Engineer: The target is SdhE, a bacterial FAD assembly factor. The site is a helical stretch and its neighboring loops, and our binder is an antibody Fv.

Target: MGEQMGKLRWRCRRGMKELDLLTLGYLERHYPTAPAEEQQAFADLLELQDPLLMSYMVGRETPADATTARVVGVMRTLLNEADGV

Starting binder: VH: QVQLQQSGPRLVRPSQTLSLTCAISGDSVTSIGYAWNWIRQSPSRGLEWLGYTFYDYIWINDYAVSVKSRITVNPDTSRNQFTLQLNSVTPEDTALYYCARIETRWPLDYWGQGTLVTVSS VL: QSALTQPASVSGSPGQSITISCTGTSSDIGGSDFVSWYQQHPDKAPKVLLYYVNKRSSGVSSRFSGSKSGNTASLTISGLQAEDQADYHCSSVDSNDHTVFGGGTKLTVL

In silico complex, binder last:
């Protein structure tokens, strides 16, 4: 794994259980094969504060940028999978 | 439980290299999701973060801008410890040095006992 | 020259409430959820009191509470007790994932 993946993984660990699972899940399962613009959009999402990021994850808000919205959409599918007990 | 035990010299001469060691028990220096930090404290500067190392299948380091040109933090997996190396010290590097663990970007939850290092001729 | 600004000292009488401020910028306190407070008694290492702005570490009294507004975080100690006399340090994480500290506040219990 490269140094960039290690830094991204570090930024995924926010100390908020649900966000950590979603961001790490995306990083492990989708990020390596995502288009470059979606990779950048994901990295930019990690710069947000947790309240806004969580509001995107639960569907209270949607990013205006279409690429970012697609990344959020993928992460929302991971949230549905994590809803099992 | 997790304990951090510091060791190293207490007197260092100007222009020399300060070297400190932090031994870990109850955890591993390679534990994913934890970073191993050095912090120092002086009356004039308060607490000052110096740098960390963490393992994510490779070793990743970062350092405070104020010391970046002179500092190295090295893990030692065989001894389950990590070290601080600060080159070209001056009397301004006199401080109480701590090692500490952080889980991600949360608080520094376990601290070593502290080592007072004096830089003087 | 600490990255975060705290008052140098605060005092209060037993039973009173006191608040210690910690002011930074949008690149640390204002942009970060990772605000922590440490208590340090003489000759001892700092001990975490609060993290994530307002979550108490295990075993920490509910007399300690935290908040954040804009670029300022606050630690409030209610029902002040003699053993609360200590130095208090705030910290945050900046945009480079570096830990930054306040200059510290000496609390005197009168």
């Amino acid at each position: 794994m490269g140094e960039q993946m290690g830094k991204l993984r570090w930024r995924c660990r926010r100390g908020m259980k649900e966000l950590d699972l979603l961001t790490l899940g995306y990083l492990e399962r989708h990020y390596p094969t995502a288009p470059a613009e979606e990779q950048q959009a994901f990295a930019d999402l990690l710069e947000l504060q947790d309240p806004l990021l969580m509001s995107y994850m639960v569907g209270r808000e949607t990013p205006a940028d279409a690429t970012t919205a697609r990344v959020v959409g993928v992460m929302r599918t991971l949230l549905n999978e994590a809803d099992g007990v | 439980q997790v304990q951090l035990q510091q060791s190293g010299p207490r007197l260092v001469r100007p222009s020399q290299t300060l070297s400190l060691t932090c031994a870990i028990s109850g955890d591993s220096v390679t534990s994913i999701g934890y970073a191993w930090n050095w912090i120092r404290q002086s009356p004039s500067r308060g607490l000052e973060w110096l740098g960390y190392t963490f393992y994510d299948y490779i070793w990743i380091n970062d350092y405070a801008v104020s010391v970046k040109s002179r500092i190295t933090v090295n893990p030692d997996t065989s001894r389950n410890q990590f070290t601080l190396q600060l080159n070209s010290v001056t009397p301004e590097d006199t401080a109480l040095y701590y090692c500490a663990r952080i889980e991600t970007r949360w608080p520094l939850d376990y601290w070593g006992q502290g080592t007072l290092v004096t830089v003087s001729s | 020259q600490s990255a975060l600004t705290q008052p140098a000292s605060v005092s209060g009488s037993p039973g009173q409430s006191i608040t210690i401020s910690c002011t930074g910028t949008s690149s640390d306190i204002g942009g970060s959820d990772f605000v922590s407070w440490y208590q340090q008694h003489p000759d001892k290492a700092p001990k975490v009191l609060l993290y994530y702005v307002n979550k108490r570490s295990s075993g920490v009294s509910s007399r300690f509470s935290g908040s954040k507004s804009g670029n300022t975080a606050s630690l409030t100690i209610s029902g002040l007790q003699a053993e609360d006399q200590a130095d208090y340090h705030c910290s945050s994480v900046d945009s480079n994932d570096h830990t930054v500290f306040g200059g510290g506040t000496k609390l005197t219990v009168l």

Analyst: The structures and binding outcomes here are all computed, with none measured in an assay. Binder residues carry HC or LC, for heavy or light chain, and unprefixed residues are the target's. Numbering is sequential along each chain.

At the start, HC Ala35, HC Phe54 and HC Ile102 surround target Trp10. Nearby, the target is rich in positive charge: Lys7, Arg9, Arg11, Arg13 and Arg14.

Engineer: Does HC Asp56→Glu + HC Ile58→Val reduce the binder's affinity for the target?

Analyst: No, predicted affinity increases, and this variant becomes the running best. HC Asp56 lay against Gly6 and formed a salt bridge with Arg9. Glutamate, one carbon longer, also reaches Trp10 and Arg13, moving the bridge to Arg13 while its backbone hydrogen-bonds to Arg9. HC Val58 keeps Gly2 but releases Glu3. Elsewhere, HC Tyr57 meets Arg9 and HC Asp62 loses its bridge to Lys7. The extra reach may explain the gain, though neither mutation is isolated.

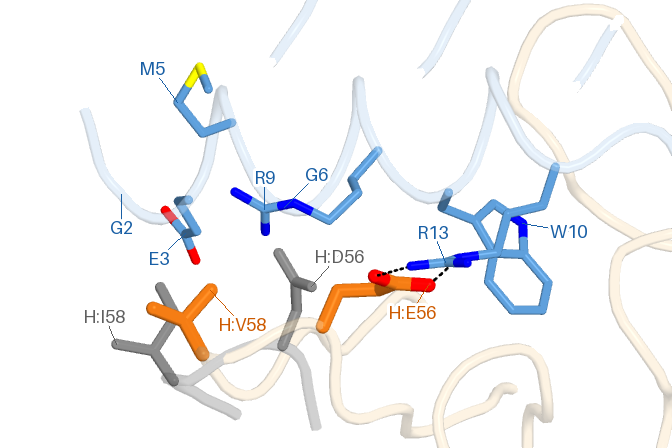
HC Asp56→Glu + HC Ile58→Val near Gly2, Arg9, Trp10 and Arg13, with old side chains gray, new ones orange and target residues blue. Here and below, any dashes link polar atoms that lie close in one sampled model; the text goes by what most predictions agree on, which may be fewer bonds.

Engineer: Is HC Arg105→Tyr + LC Ser95→Asn deleterious to binding?

Analyst: Yes, it is predicted to be strongly deleterious. HC Arg105 rested on Trp10 and hydrogen-bonded to the Arg11 backbone, while LC Ser95 grazed Arg11. Tyrosine would remove a positive charge near Arg14, but its rigid ring may fit poorly. The variant has no reliable placement, so the cause is uncertain.

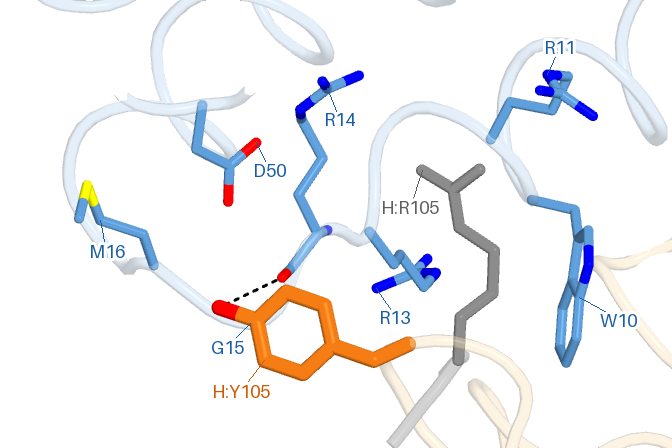
HC Arg105→Tyr beside target Trp10, Arg11 and Arg14.

Engineer: Estimate whether HC Ile32→Leu + HC Thr104→Gly + LC Thr99→Ser improves, impairs or maintains binding.

Analyst: It likely impairs binding, by the prediction. HC Leu32 gains closer contact with Arg13, but HC Gly104 gives up threonine's contact there and only brushes Trp10. LC position 99 stays off the interface. HC Ile102 loses Trp10 and HC Arg105 loses its bond to Arg11, which may outweigh new salt bridges to Lys7 and Glu47.

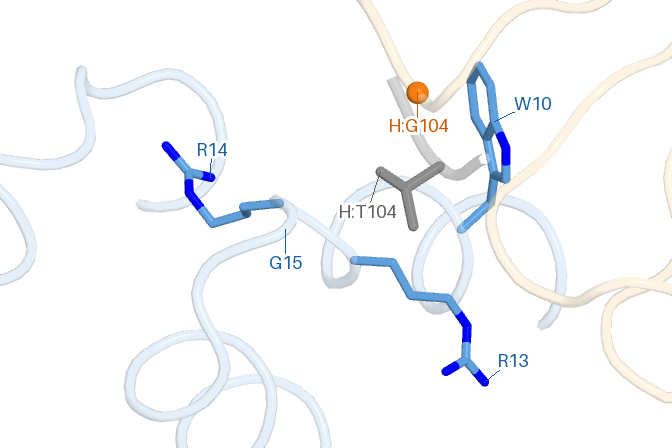
HC Thr104→Gly with target Trp10 and Arg13.

Engineer: How would you describe the impact of HC Val58→Lys + HC Ile102→Leu on binding?

Analyst: Very negative in the prediction. HC Val58 sat against Gly2 and HC Ile102 against Trp10, and no dependable arrangement emerges for their replacements. A long, charged lysine may suit this basic helix poorly, or leucine's different branching may disturb the fit around Trp10.

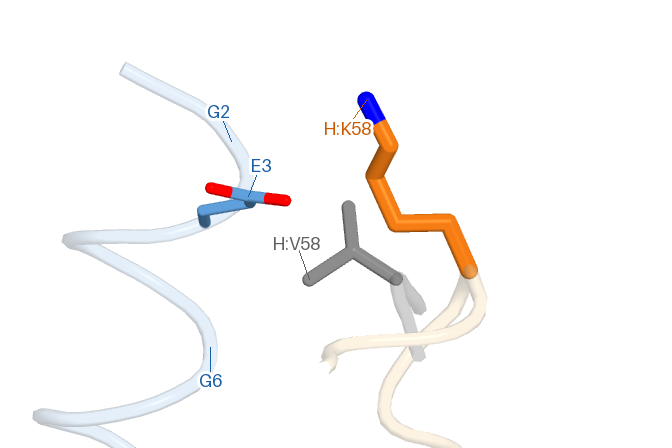
HC Val58→Lys near target Gly2, Glu3 and Gly6.

Engineer: Is the HC Tyr34→Pro + HC Phe54→Trp variant going to bind worse?

Analyst: Yes, it is expected to bind far worse. HC Tyr34 skimmed Trp10, and HC Phe54 pressed against it. Proline could bend its loop and tryptophan could crowd Trp10, but the modelled complex is too uncertain to tell.

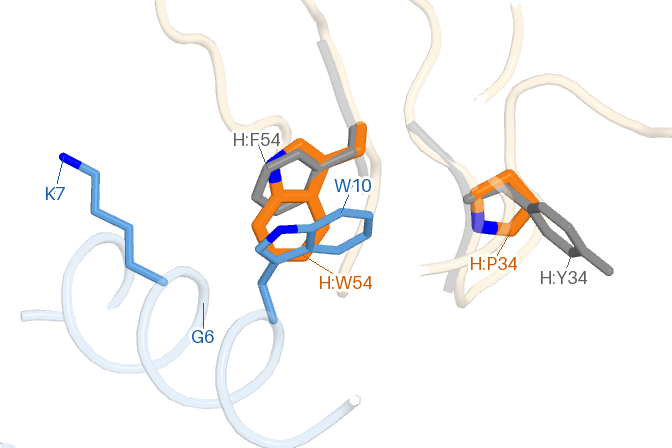
HC Tyr34→Pro + HC Phe54→Trp overlaid on the earlier pose, near target Gly6, Lys7 and Trp10.

Engineer: If the running best acquires HC Ile32→Leu + HC Glu56→Met + LC Gly30→Ile, which direction would binding move?

Analyst: Sharply downward, as modelled, with no trustworthy pose. HC Ile32 and LC Gly30 made only glancing contact with Arg13 and Gln49, respectively. HC Glu56 formed a salt bridge with Arg13 that neutral methionine cannot make, which is one plausible cause.

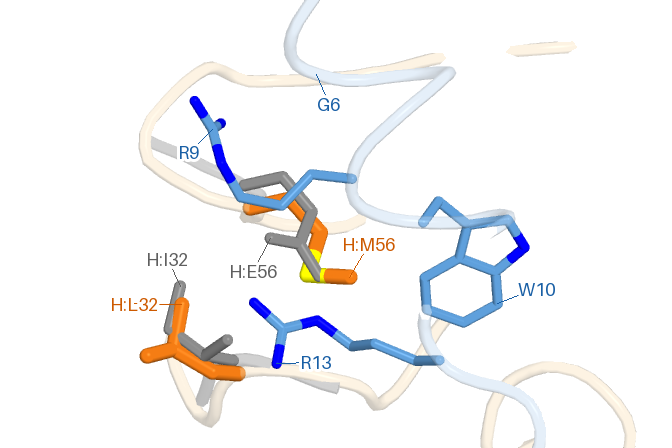
HC Glu56→Met + HC Ile32→Leu overlaid on the earlier pose, near target Arg9, Trp10 and Arg13.

Engineer: Does HC Ile60→Val + HC Thr104→Gly + HC Pro107→Ala reduce affinity?

Analyst: No, computed affinity rises, and all three are carried forward. The smaller HC Val60 keeps Glu3 and Gly6 but leaves Lys7, which pairs with HC Asp62, while the HC Asn61 backbone bonds to Glu3. HC Gly104 again gives up Arg13, and HC position 107 stays out of contact. HC Arg105 settles against Arg11, although HC Ile102 loosens from Trp10 and HC Trp106 loses its bond to the Arg14 backbone.

Since HC Thr104→Gly also appears in a losing variant, its companions seem to matter.

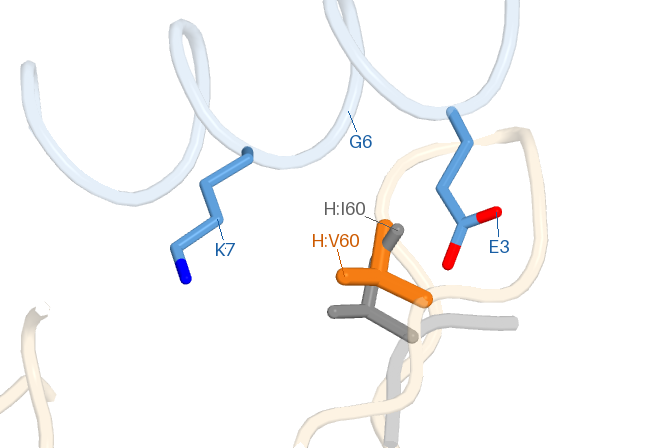
HC Ile60→Val beside target Glu3, Gly6 and Lys7.

Engineer: Is HC Glu56→Asp + HC Arg105→Pro deleterious to binding?

Analyst: Yes, severely so in the prediction, which cannot place the binder reliably. Aspartate may fall short of Arg13, though the starting design accommodated it. Proline is perhaps the greater problem, as it constrains the loop and removes the side chain lying along Trp10 and Arg11.

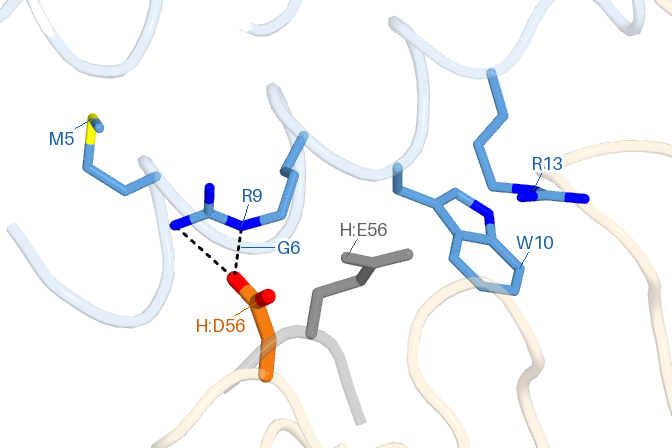
HC Glu56→Asp with target Arg9, Trp10 and Arg13.

Engineer: Estimate whether HC Arg105→Ile + HC Trp106→Tyr improves, impairs or maintains binding.

Analyst: It likely maintains predicted binding, so the running best stays. HC Ile105 leaves Trp10 and Arg11 and only skims Arg13, Arg14 and Gly15, where HC Trp106 used to lie. HC Tyr106 instead rests on Trp10 and hydrogen-bonds to it, and HC Ile102 returns there too. This renewed cover of Trp10 may compensate for the missing arginine.

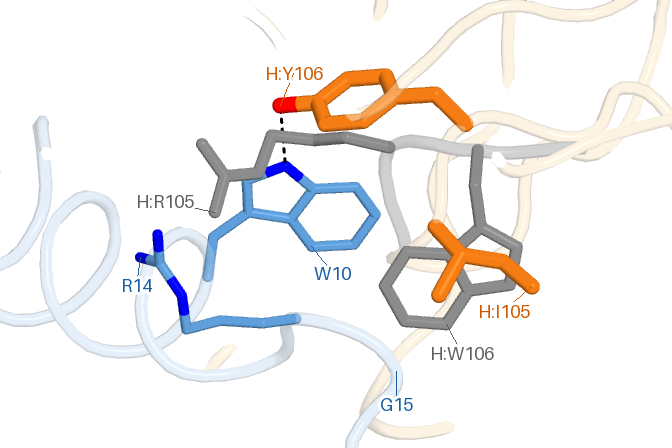
HC Arg105→Ile + HC Trp106→Tyr near target Trp10, Arg14 and Gly15, with the old binder overlaid on the new pose.

Engineer: How would you describe the impact of HC Arg105→Met + LC Tyr52→Asn?

Analyst: Strongly negative for modelled binding. HC Arg105 held Trp10 and Arg11, and LC Tyr52 hydrogen-bonded to the Arg14 backbone, but neither replacement makes a lasting contact. HC Trp106 also loses Arg13, and LC Asp33 loses Asp50. HC Ile102 regains Trp10, apparently too little to offset losses on both chains.

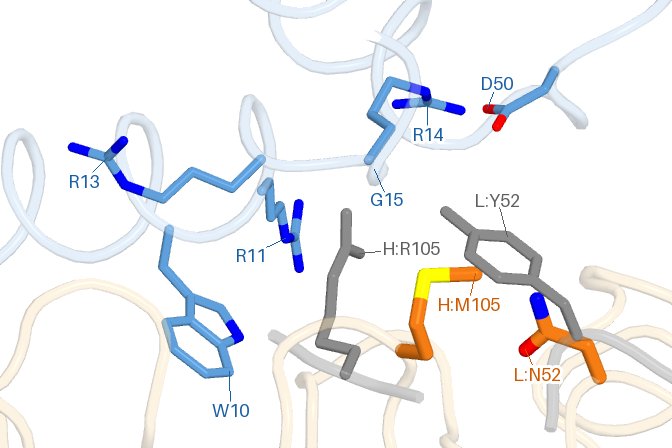
HC Arg105→Met + LC Tyr52→Asn among target Trp10, Arg11, Arg14 and Asp50.

Engineer: Is the HC Glu56→Ile + HC Ile102→Phe variant going to bind worse?

Analyst: Yes, much worse by the prediction. Isoleucine cannot replace the salt bridge from HC Glu56 to Arg13. HC Ile102 touched Trp10 only lightly, yet phenylalanine may still be too bulky there. Without a credible pose, both explanations are tentative.

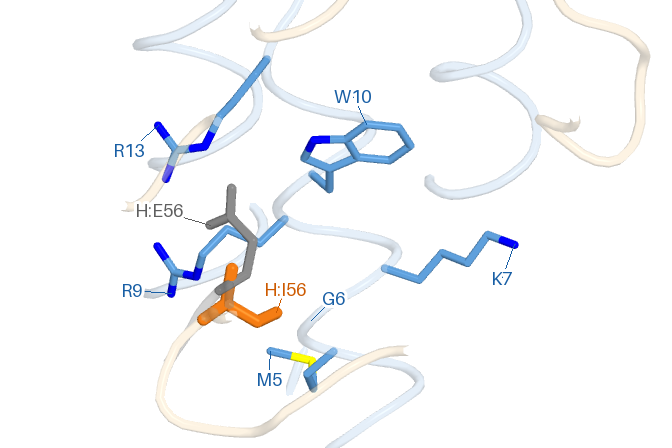
HC Glu56→Ile overlaid on the earlier pose, beside target Arg9, Trp10 and Arg13.

Engineer: Suppose the running best acquires HC Val60→His + HC Arg105→Glu + HC Trp106→Gln. Which way would binding move?

Analyst: Steeply downward, as computed, leaving the new contacts unresolved. HC Val60 covered Glu3 and Gly6, while the other two covered Trp10, Arg11 and Arg13 through Gly15. Glutamate looks attractive beside target arginines, but any charge benefit may be swamped by lost packing.

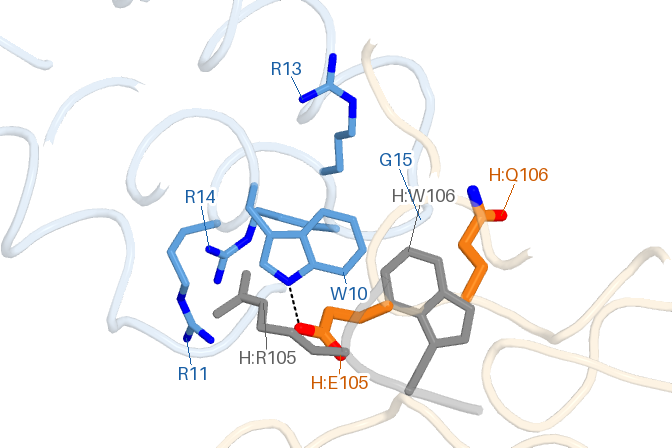
HC Arg105→Glu + HC Trp106→Gln near target Trp10, Arg11, Arg13 and Arg14.

Engineer: Does LC Ser32→Asn + LC Ser95→Lys reduce affinity?

Analyst: No, affinity is predicted to increase, and both mutations join the running best. LC Asn32 grazes Gln49 as serine did, and LC Lys95 keeps the hydrogen bond from its backbone to Arg11. HC Ile102 regains Trp10, while HC Asn61, HC Asp62 and LC Asp33 lose contacts with Glu3, Lys7 and Gln49, respectively. These contacts do not clearly explain the gain.

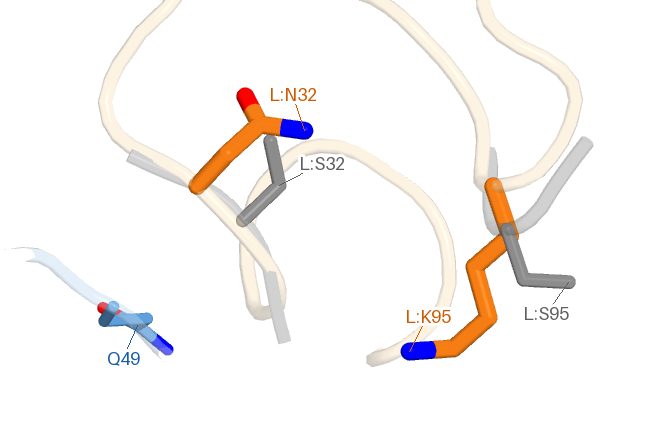
LC Ser32→Asn + LC Ser95→Lys with target Gln49.

Engineer: Is HC Gly33→Asp + HC Val58→Thr deleterious to binding?

Analyst: Yes, the predicted loss is large. HC Gly33 only brushed Trp10 and Arg13, whereas aspartate bridges to Arg13. HC Thr58 adds Glu3 to its Gly2 contact, and HC Tyr57 gains a hydrogen bond to Arg9. However, HC Glu56, HC Trp106 and LC Asp97 lose packing against Arg13, Arg14 and Arg11, respectively. The new contacts may come at the expense of better ones.

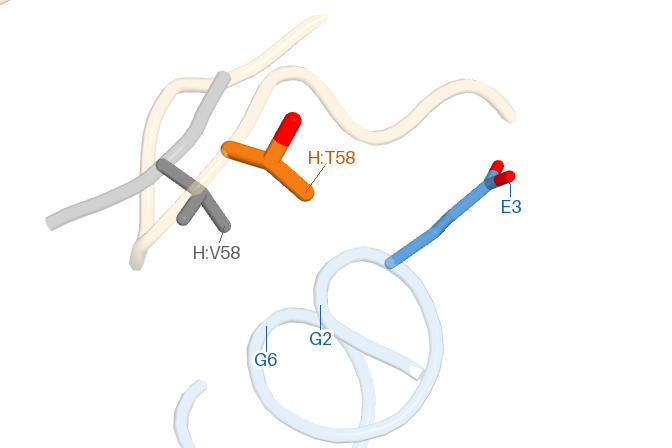
HC Val58→Thr beside target Gly2, Glu3 and Gly6.

Engineer: Estimate whether HC Arg105→Gly + LC Asp97→Asn improves, impairs or maintains binding.

Analyst: It is expected to impair binding greatly, and no convincing complex emerges. Both original residues held Arg11. Glycine removes the side chain that reached its backbone, and asparagine removes the charge behind a salt bridge, so two anchors probably go at once.

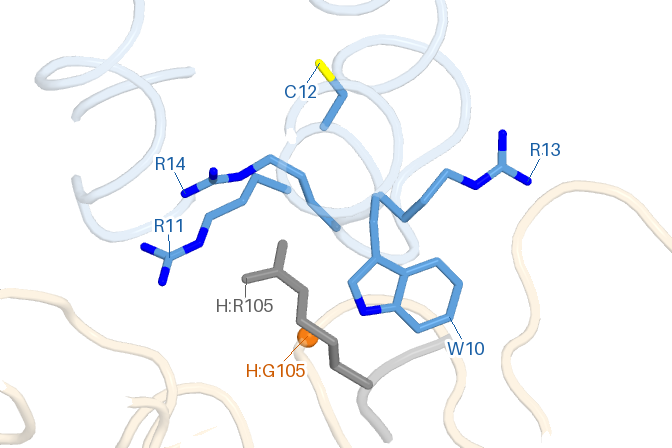
HC Arg105→Gly near target Trp10, Arg11 and Arg14.

Engineer: How would you describe the impact of HC Phe54→Gln + HC Arg105→Tyr?

Analyst: Heavily negative for predicted binding. Both original side chains lay against Trp10. Polar glutamine may be a poor substitute for the aromatic ring, and HC Tyr105 again appears in a variant with no settled pose, though it is never tried alone.

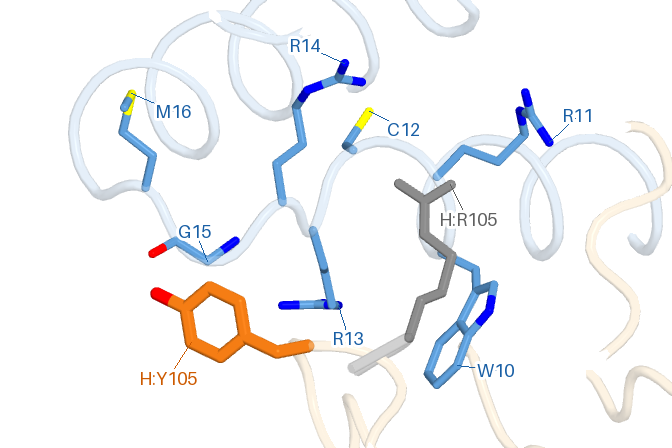
HC Arg105→Tyr overlaid on the earlier pose, with target Trp10, Arg11 and Arg14.

Engineer: Is the HC Phe54→Leu + HC Trp106→Lys variant going to bind worse?

Analyst: Yes, far worse, as modelled. HC Leu54 still meets Trp10, but HC Lys106 abandons tryptophan's contacts with Arg13, Arg14 and Gly15. LC Asp97 also loses its bridge to Arg11, although contacts with Glu3, Lys7 and Gln49 return. Trading a broad ring for a positive charge beside arginines is a plausible cause.

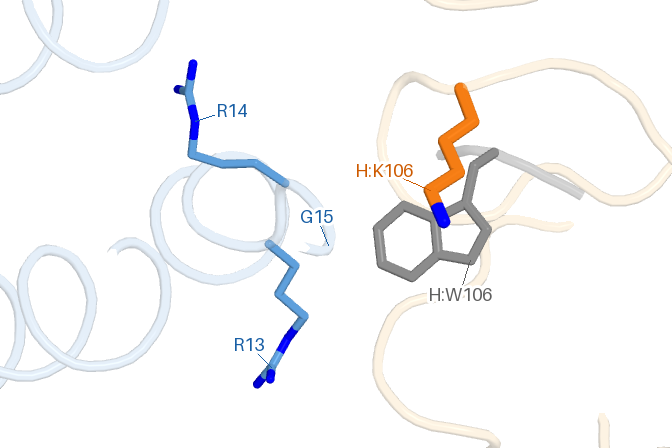
HC Trp106→Lys beside target Arg13, Arg14 and Gly15.

Engineer: Which design is best overall?

Analyst: The one carrying HC Asp56→Glu + HC Ile58→Val + HC Ile60→Val + HC Thr104→Gly + HC Pro107→Ala + LC Ser32→Asn + LC Ser95→Lys. It is predicted to bind far better than the start, with moderate confidence in its interface.

Final binder: VH: QVQLQQSGPRLVRPSQTLSLTCAISGDSVTSIGYAWNWIRQSPSRGLEWLGYTFYEYVWVNDYAVSVKSRITVNPDTSRNQFTLQLNSVTPEDTALYYCARIEGRWALDYWGQGTLVTVSS VL: QSALTQPASVSGSPGQSITISCTGTSSDIGGNDFVSWYQQHPDKAPKVLLYYVNKRSSGVSSRFSGSKSGNTASLTISGLQAEDQADYHCSSVDKNDHTVFGGGTKLTVL

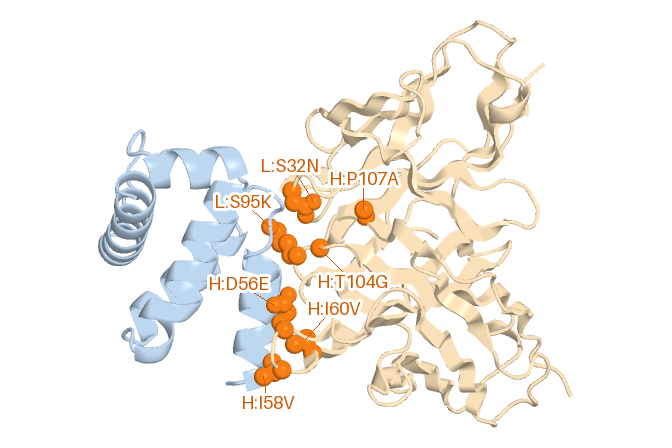
The final complex, with the target pale blue, the binder pale orange and side chains that differ from the start as orange spheres.

Engineer: What does this target want from a binder?

Analyst: The predictions favor a nonpolar surround for Trp10, supplied by HC Ala35, HC Phe54 and HC Ile102, with compact valines at HC positions 58 and 60 against the start of the helix. They favor well-placed acids: HC Glu56 for Arg9 and Arg13, and LC Asp97 for Arg11.

They also favor side chains that hydrogen-bond to the target backbone, HC Arg105 at Arg11 and LC Tyr52 at Arg14 and Gly15, plus an aromatic ring at HC position 106. HC Arg105 persists despite nearby positive charges, and its only replacement to break even is isoleucine paired with HC Tyr106.

The predictions disfavor variants that strip those acids, enlarge HC Phe54 or HC Ile102, or remove the ring at HC position 106, and an extra salt bridge is no guarantee of improvement. Because every variant combines mutations, these preferences remain inferences.